Client: The binder covers a helical face of the Thermus Roadblock/LAMTOR2 domain-containing protein, plus a neighbouring strand and loop.

The target's sequence is: MVGAEAIEALGREILEALKRRTGAEGEGYVLWGLTPAELITSLTGLAKEVPALVPRLPLYAERIRQGGFTLLVLLVGQEGEVYLVGTEAPLELLPRGVA

The starting minibinder, 82 residues long, is: HRIGGYSEEEIVAEFAEAIVTGEPSPELRRLLREHPDEVERRIRRRLDEIRRSGRYSALERRGMIVFYEAAREVLRRVLAEA

This is the structural model for those sequences.
Amino acid sequence: MVGAEAIEALGREILEALKRRTGAEGEGYVLWGLTPAELITSLTGLAKEVPALVPRLPLYAERIRQGGFTLLVLLVGQEGEVYLVGTEAPLELLPRGVA
Amino acid sequence: HRIGGYSEEEIVAEFAEAIVTGEPSPELRRLLREHPDEVERRIRRRLDEIRRSGRYSALERRGMIVFYEAAREVLRRVLAEA
Repeated sequence: MVGAEAIEALGREILEALKRRTGAEGEGYVLWGLTPAELITSLTGLAKEVPALVPRLPLYAERIRQGGFTLLVLLVGQEGEVYLVGTEAPLELLPRGVA
Repeated sequence: HRIGGYSEEEIVAEFAEAIVTGEPSPELRRLLREHPDEVERRIRRRLDEIRRSGRYSALERRGMIVFYEAAREVLRRVLAEA
């Protein structure tokens, strides 16, 4: 499994655990970045398409900064409830590739 | 690298709040008015890097591009208000 696919798979495992713990049905998202700043930019872009994220976005950004998160798993319930888990992605798994 | 004494993470967080609320903070307005060229160069550089890089998923690339395009619009609006 290539590095990006490994991080995505970890995120999907976390998402399934989150669904089990909350009992919520809804849309799941897995986001990662090389730095917490990149994660915040990706999350903000998603919020333009997922309105449920907007009311507390500043709080999410603060948590990402404080925790140094580079992986974020979101479950957005059908009534707009938001569950999230942040952690450090194993970025050493990402390809270093020439772009 | 810092712009106007703020780290990239602080600037990104200020832009994120401005983008979702529609109202740039007084601190962000001041930063954009005092360092508009440096902020624009960073936005342009980041967009180029994001578009060329193979490191991001399609979802992440799209989100980051949306963010920086929105940030450029915030910059333009703040400067037009002056």

Consultant: It meets that face mainly through helices 1 and 4. All structures and binding outcomes here come from computation, not experiment.

Client: Binder Arg62, in helix 4, forms a salt bridge with target Glu49. How does R62H fare against the starting design?

Consultant: Worse, by prediction, with no reliable placement on the target. Histidine's short ring may suit this spot poorly.

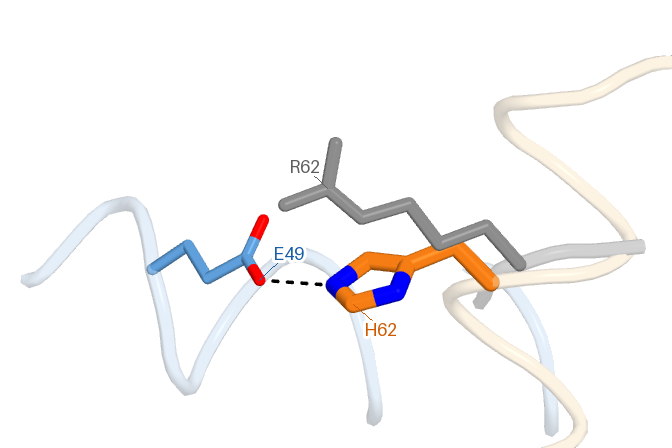
R62H beside target Glu49, with the old side chain gray, the new one orange and target residues blue. Each close-up shows one of several predicted models, with close polar atoms joined by dashes; the description keeps to bonds found in a majority of the models.

Client: Binder Ile19, in helix 1, rests on target Thr44 and Lys48. How does I19N stack up?

Consultant: Behind in predicted binding, with no settled pose. Polar asparagine probably covers those residues' nonpolar parts less well.

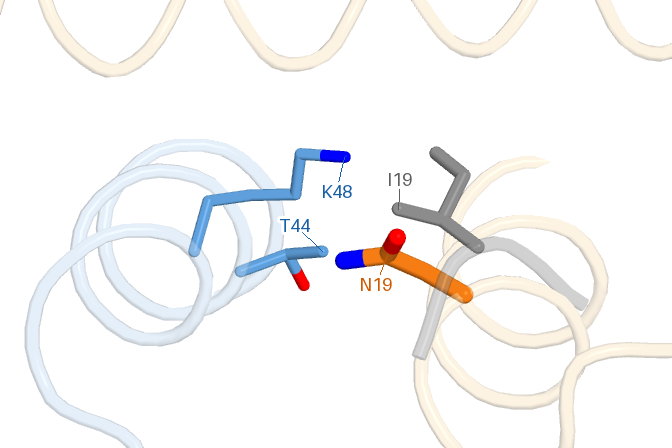
I19N overlaid on the earlier pose, near target Thr44 and Lys48.

Client: Binder Met64, in helix 4, lies against target Thr41 and Ser42. Could M64L strengthen binding?

Consultant: No, it is expected to weaken it. Docking becomes uncertain; branched leucine may not fit where flexible methionine does.

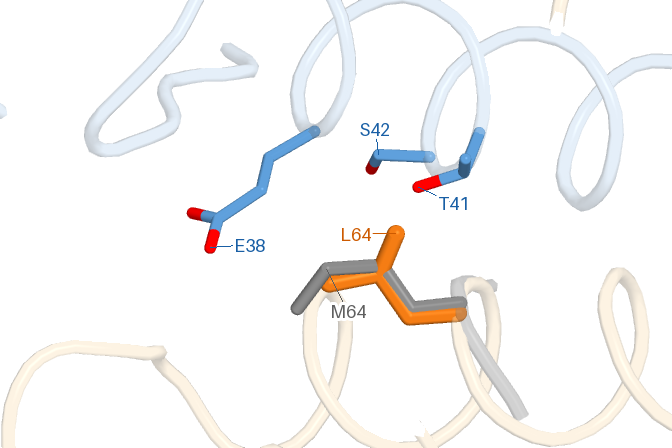
M64L overlaid on the earlier pose, near target Glu38, Thr41 and Ser42.

Client: Binder Val20, in helix 1, touches target Leu57. How does V20F do?

Consultant: It is predicted to do worse. No convincing complex emerges, perhaps because the ring is too bulky.

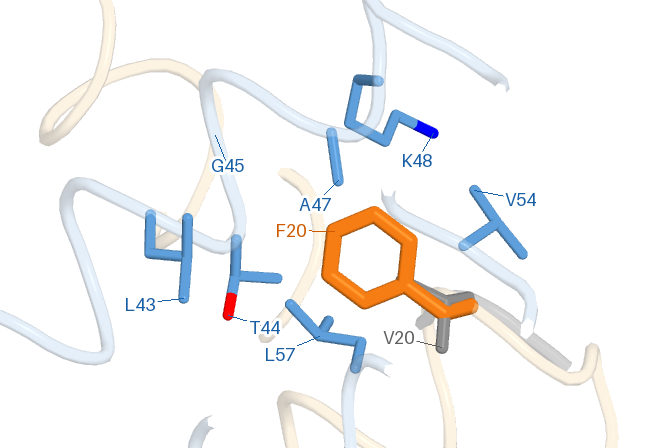
V20F overlaid on the earlier pose, near target Thr44, Val54 and Leu57.

Client: Where does E17I+V20Y+R46N stand? Binder Glu17 and Val20 touch target Pro58 and Leu57 respectively, while binder Arg46, in helix 3, pairs with target Glu38.

Consultant: Behind the starting design, as modelled, and without a dependable pose. Crowding or the lost charge pair could contribute, but this trial cannot separate them.

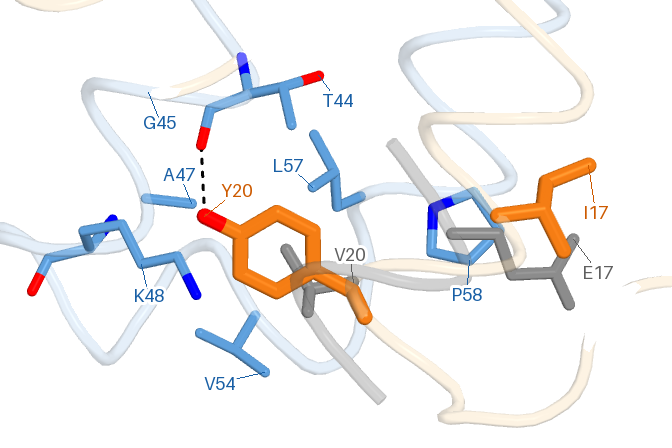
V20Y and E17I near target Val54, Leu57 and Pro58.

Client: Could E9V+Y56F+G63A help? Binder Glu9 in helix 1 meets target Ala37 and Arg65, the binder's loop residue Tyr56 hydrogen-bonds to target Glu38, and binder Gly63 in helix 4 grazes target Thr41, Ser42 and Gly45.

Consultant: No, predicted binding falls. The placement is unclear and no single substitution can be blamed. The starting design remains the current lead.

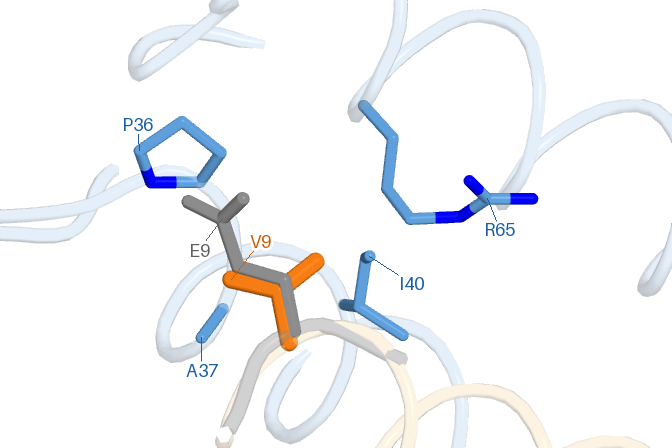
E9V overlaid on the earlier pose, near target Pro36, Ala37 and Arg65.

Client: How does E10H+A13V+G63A fare? In binder helix 1, Glu10 has no lasting contact and Ala13 brushes target Arg65; binder Gly63 skims the target helix as before.

Consultant: Far better in the predictions, so all three carry forward. Binder Ala63 sits against target Ser42 and Gly45, plausibly filling a shallow hollow with its methyl group. Binder Val13 only brushes target Ile40 and Arg65, binder His10 makes no steady contact, and binder Met64 leaves target Thr41. The credit belongs to the set.

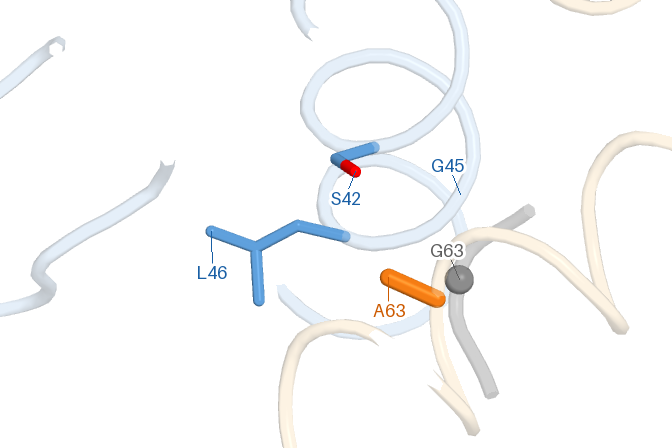
G63A near target Ser42, Gly45 and Leu46.

Client: Binder Glu60, in helix 4, lies on target Leu31 and Trp32, hydrogen-bonding to the latter's backbone. How does E60Q compare with the current lead?

Consultant: Ahead in predicted binding, and it is kept. Gln60 retains those contacts and adds a hydrogen bond to target Ser42, probably helped by an amide that can both donate and accept. Binder helix 1 gains contacts with target Pro36, Ala37 and Ala61, though binder Leu59 leaves target Leu31.

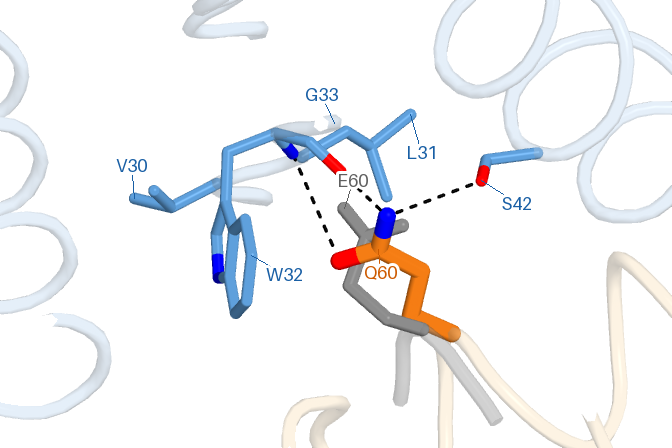
E60Q near target Leu31, Trp32 and Ser42.

Client: Binder Phe67, in helix 4, covers target Thr41 and Thr44. Could F67P improve binding?

Consultant: No, a large loss is predicted, with no trustworthy pose. Proline removes the aromatic surface and probably distorts the helix.

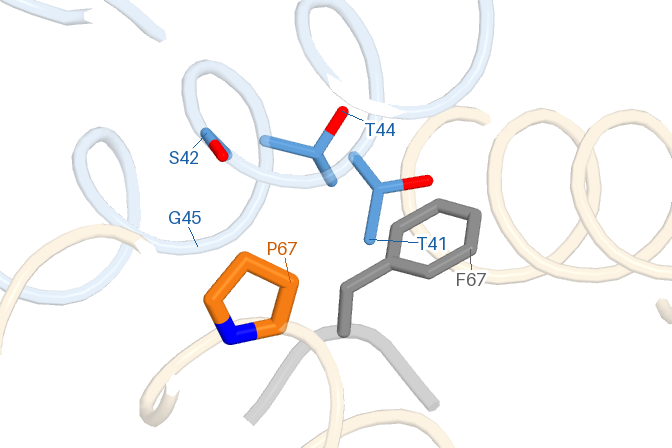
F67P near target Thr41 and Thr44.

Client: How does R46A+A63Y+Y68L do? Binder Arg46 pairs with target Glu38, binder Ala63 meets target Ser42 and Gly45, and binder Tyr68, in helix 4, touches target Thr41.

Consultant: Far worse, as computed, and the docking is unresolved. Tyrosine may overfill alanine's space, although either other substitution could also hurt.

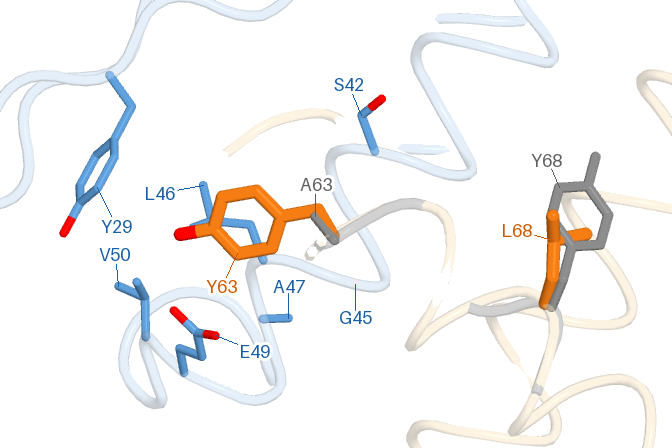
A63Y and Y68L overlaid on the earlier pose, with target Ser42, Gly45 and Leu46.

Client: Binder Ile19 now rests on target Thr44. Where does I19E land?

Consultant: Far behind in predicted binding. Glu19 hardly reaches target Thr44 and Lys48, and binder Val20 loses target Pro58. Together with the asparagine result, this suggests nonpolar packing matters here, despite the nearby lysine's charge.

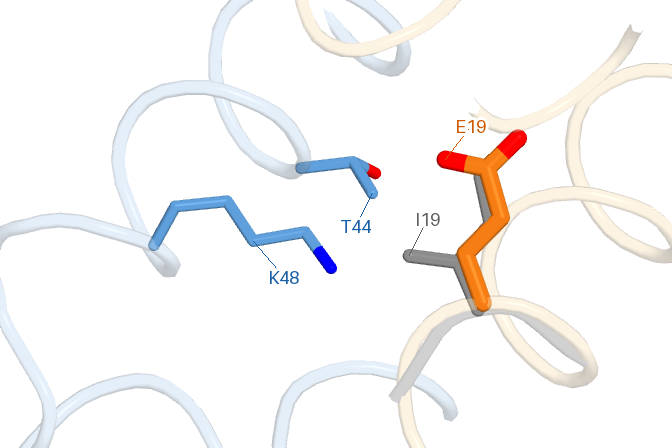
I19E near target Thr44 and Lys48.

Client: Binder Met64 now touches target Glu38 and Ser42. Could M64W tighten binding?

Consultant: No, modelled binding weakens. Trp64 trades target Ser42 for Thr41, while binder Val12 loses its contact with that threonine. The large ring may displace its neighbour.

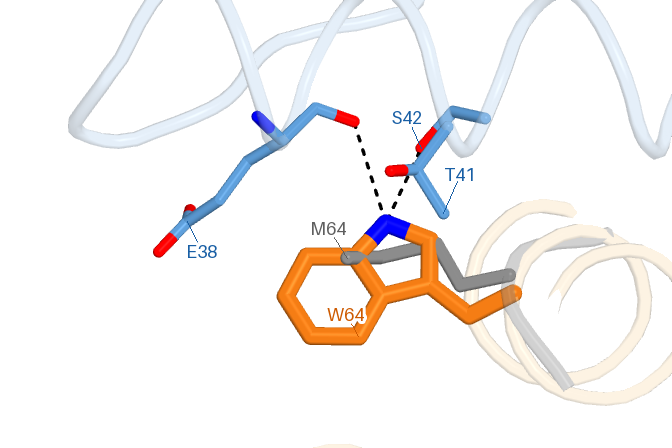
M64W near target Glu38, Thr41 and Ser42.

Client: Binder Ala63 sits against target Ser42 and Gly45. How does A63I fare?

Consultant: Worse, by prediction. Ile63 also reaches target Leu46, but binder Glu9 loses target Pro36. The extra bulk may prop the binder away, outweighing the added contact.

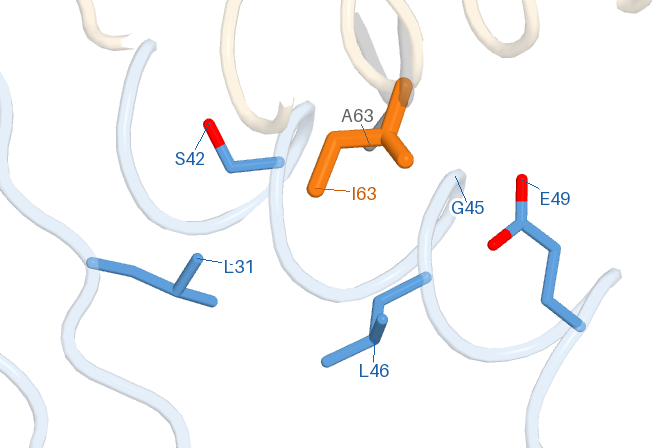
A63I near target Ser42, Gly45 and Leu46.

Client: Binder Arg62 still pairs with target Glu49. How does R62Q stack up?

Consultant: Roughly level in predicted binding, so arginine stays. Gln62 has no lasting target contact, suggesting the salt bridge is dispensable here and its loss may not explain the histidine result.

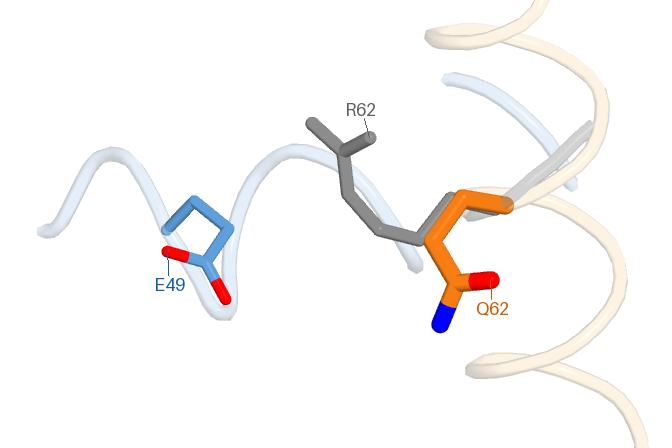
R62Q beside target Glu49.

Client: Binder Tyr56 both leans on and hydrogen-bonds to target Glu38. Could Y56F alone boost binding?

Consultant: Yes, a gain is predicted, and it joins the current lead. Phe56 keeps the packing without the hydrogen bond, and binder Arg55 gains a backbone hydrogen bond to target Trp32. Removing the hydroxyl may let the loop settle. Like G63A, this substitution appears earlier in a losing combination, so such losses say little about each member.

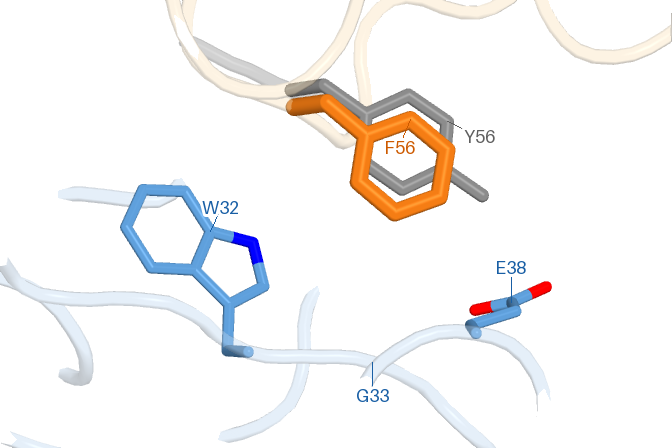
Y56F near target Trp32, Gly33 and Glu38.

Client: How does R55F+Q60Y+V66Q do? Besides that backbone bond, binder Arg55 pairs with target Glu38 and lies along target Leu34, Pro95, Arg96 and Gly97. Binder Gln60 bonds to target Trp32 and Ser42, and binder Val66, in helix 4, touches target Gly45 and Lys48.

Consultant: Far worse in the predictions, with no credible placement. Disrupted polar contacts are a plausible cause, but no substitution is isolated.

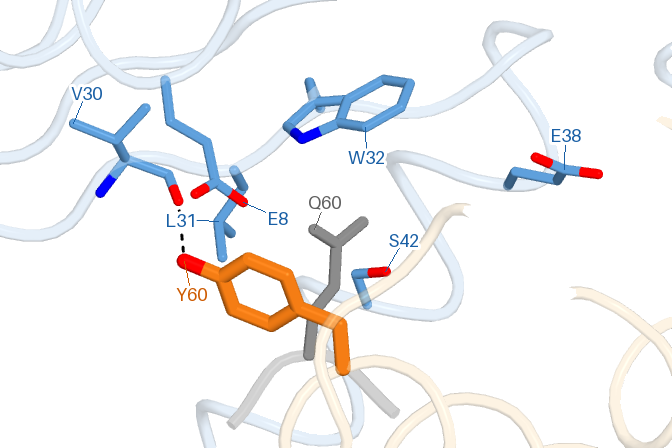
Q60Y near target Leu31, Trp32 and Ser42.

Client: Binder Leu59, in helix 4, now nestles against target Tyr29 and Leu46. Where does L59F stand?

Consultant: Behind the current lead, as modelled. Phe59 keeps both partners, but binder Arg55 loses its bond to target Trp32 and its contact with target Arg96, and binder Ala63 loses target Leu46. The ring probably shifts its surroundings.

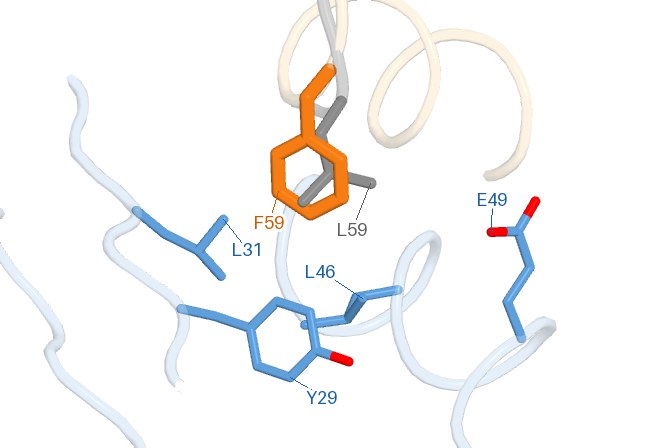
L59F near target Tyr29 and Leu46.

Client: Binder Phe67 still covers target Thr41 and Thr44. Could F67L help?

Consultant: No, predicted binding drops sharply and the pose is uncertain. Leucine suits helices, so the loss it shares with proline points to the missing aromatic ring.

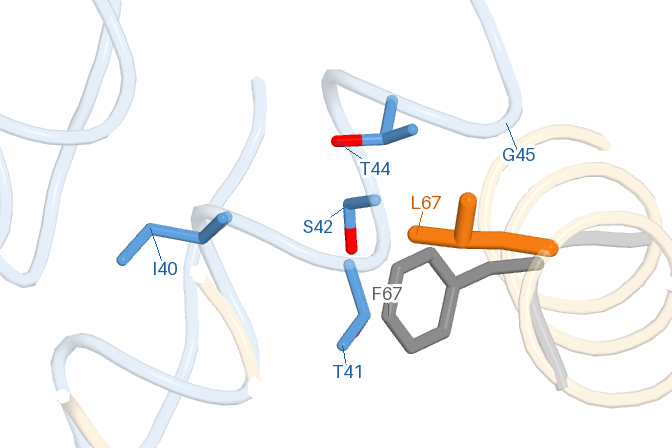
F67L overlaid on the earlier pose, near target Thr41 and Thr44.

Client: How does R55G+Q60A+M64F fare? Binder Arg55 spans target Trp32, Glu38 and the nearby loops, binder Gln60 bonds to target Trp32 and Ser42, and binder Met64 touches target Glu38 and Ser42.

Consultant: Far worse, by prediction, with no clear docking. Stripping two polar side chains and adding a rigid ring could each contribute.

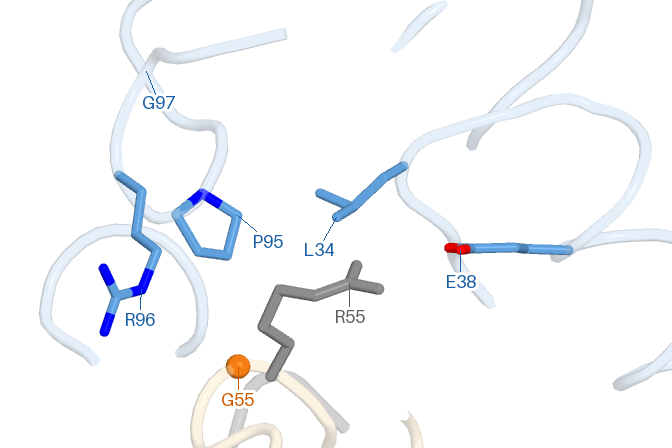
R55G near target Leu34, Glu38 and Arg96.

Client: Which design comes out best overall?

Consultant: The one carrying E10H+A13V+Y56F+E60Q+G63A. It is predicted to bind far better than the start, with a confidently modelled interface.

Its sequence is: HRIGGYSEEHIVVEFAEAIVTGEPSPELRRLLREHPDEVERRIRRRLDEIRRSGRFSALQRRAMIVFYEAAREVLRRVLAEA

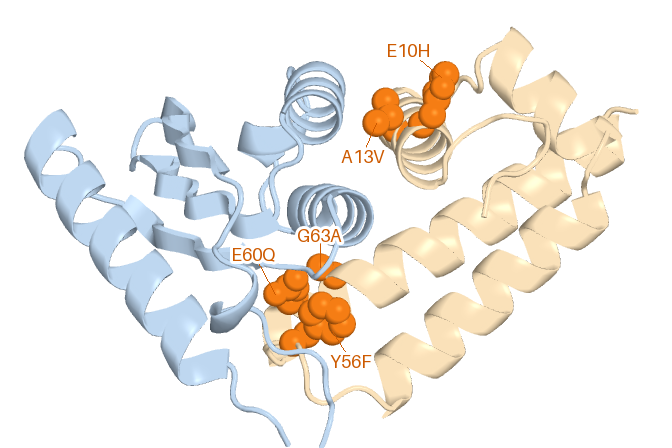
The final complex, with the target pale blue, the binder pale orange and side chains that differ from the start as orange spheres.

Client: What does this target want from a binder?

Consultant: The predictions favor closely sized nonpolar side chains along the target helix from Thr41 to Leu46. On the binder, that means aromatic Phe67, small Ala63, flexible Met64, and aliphatic Ile19 and Leu59, with compact Val20 against target Leu57.

Around target Trp32, Glu38 and Ser42, they favor a neutral amide at binder position 60 and a ring without a hydroxyl at 56. Binder Arg55 looks worth keeping, though it is never changed alone, whereas the salt bridge to target Glu49 appears optional. They disfavor extra bulk at binder positions 20, 59, 63 and 64, leucine at 64, histidine at 62, polar residues at 19, and losing the aromatic ring at 67.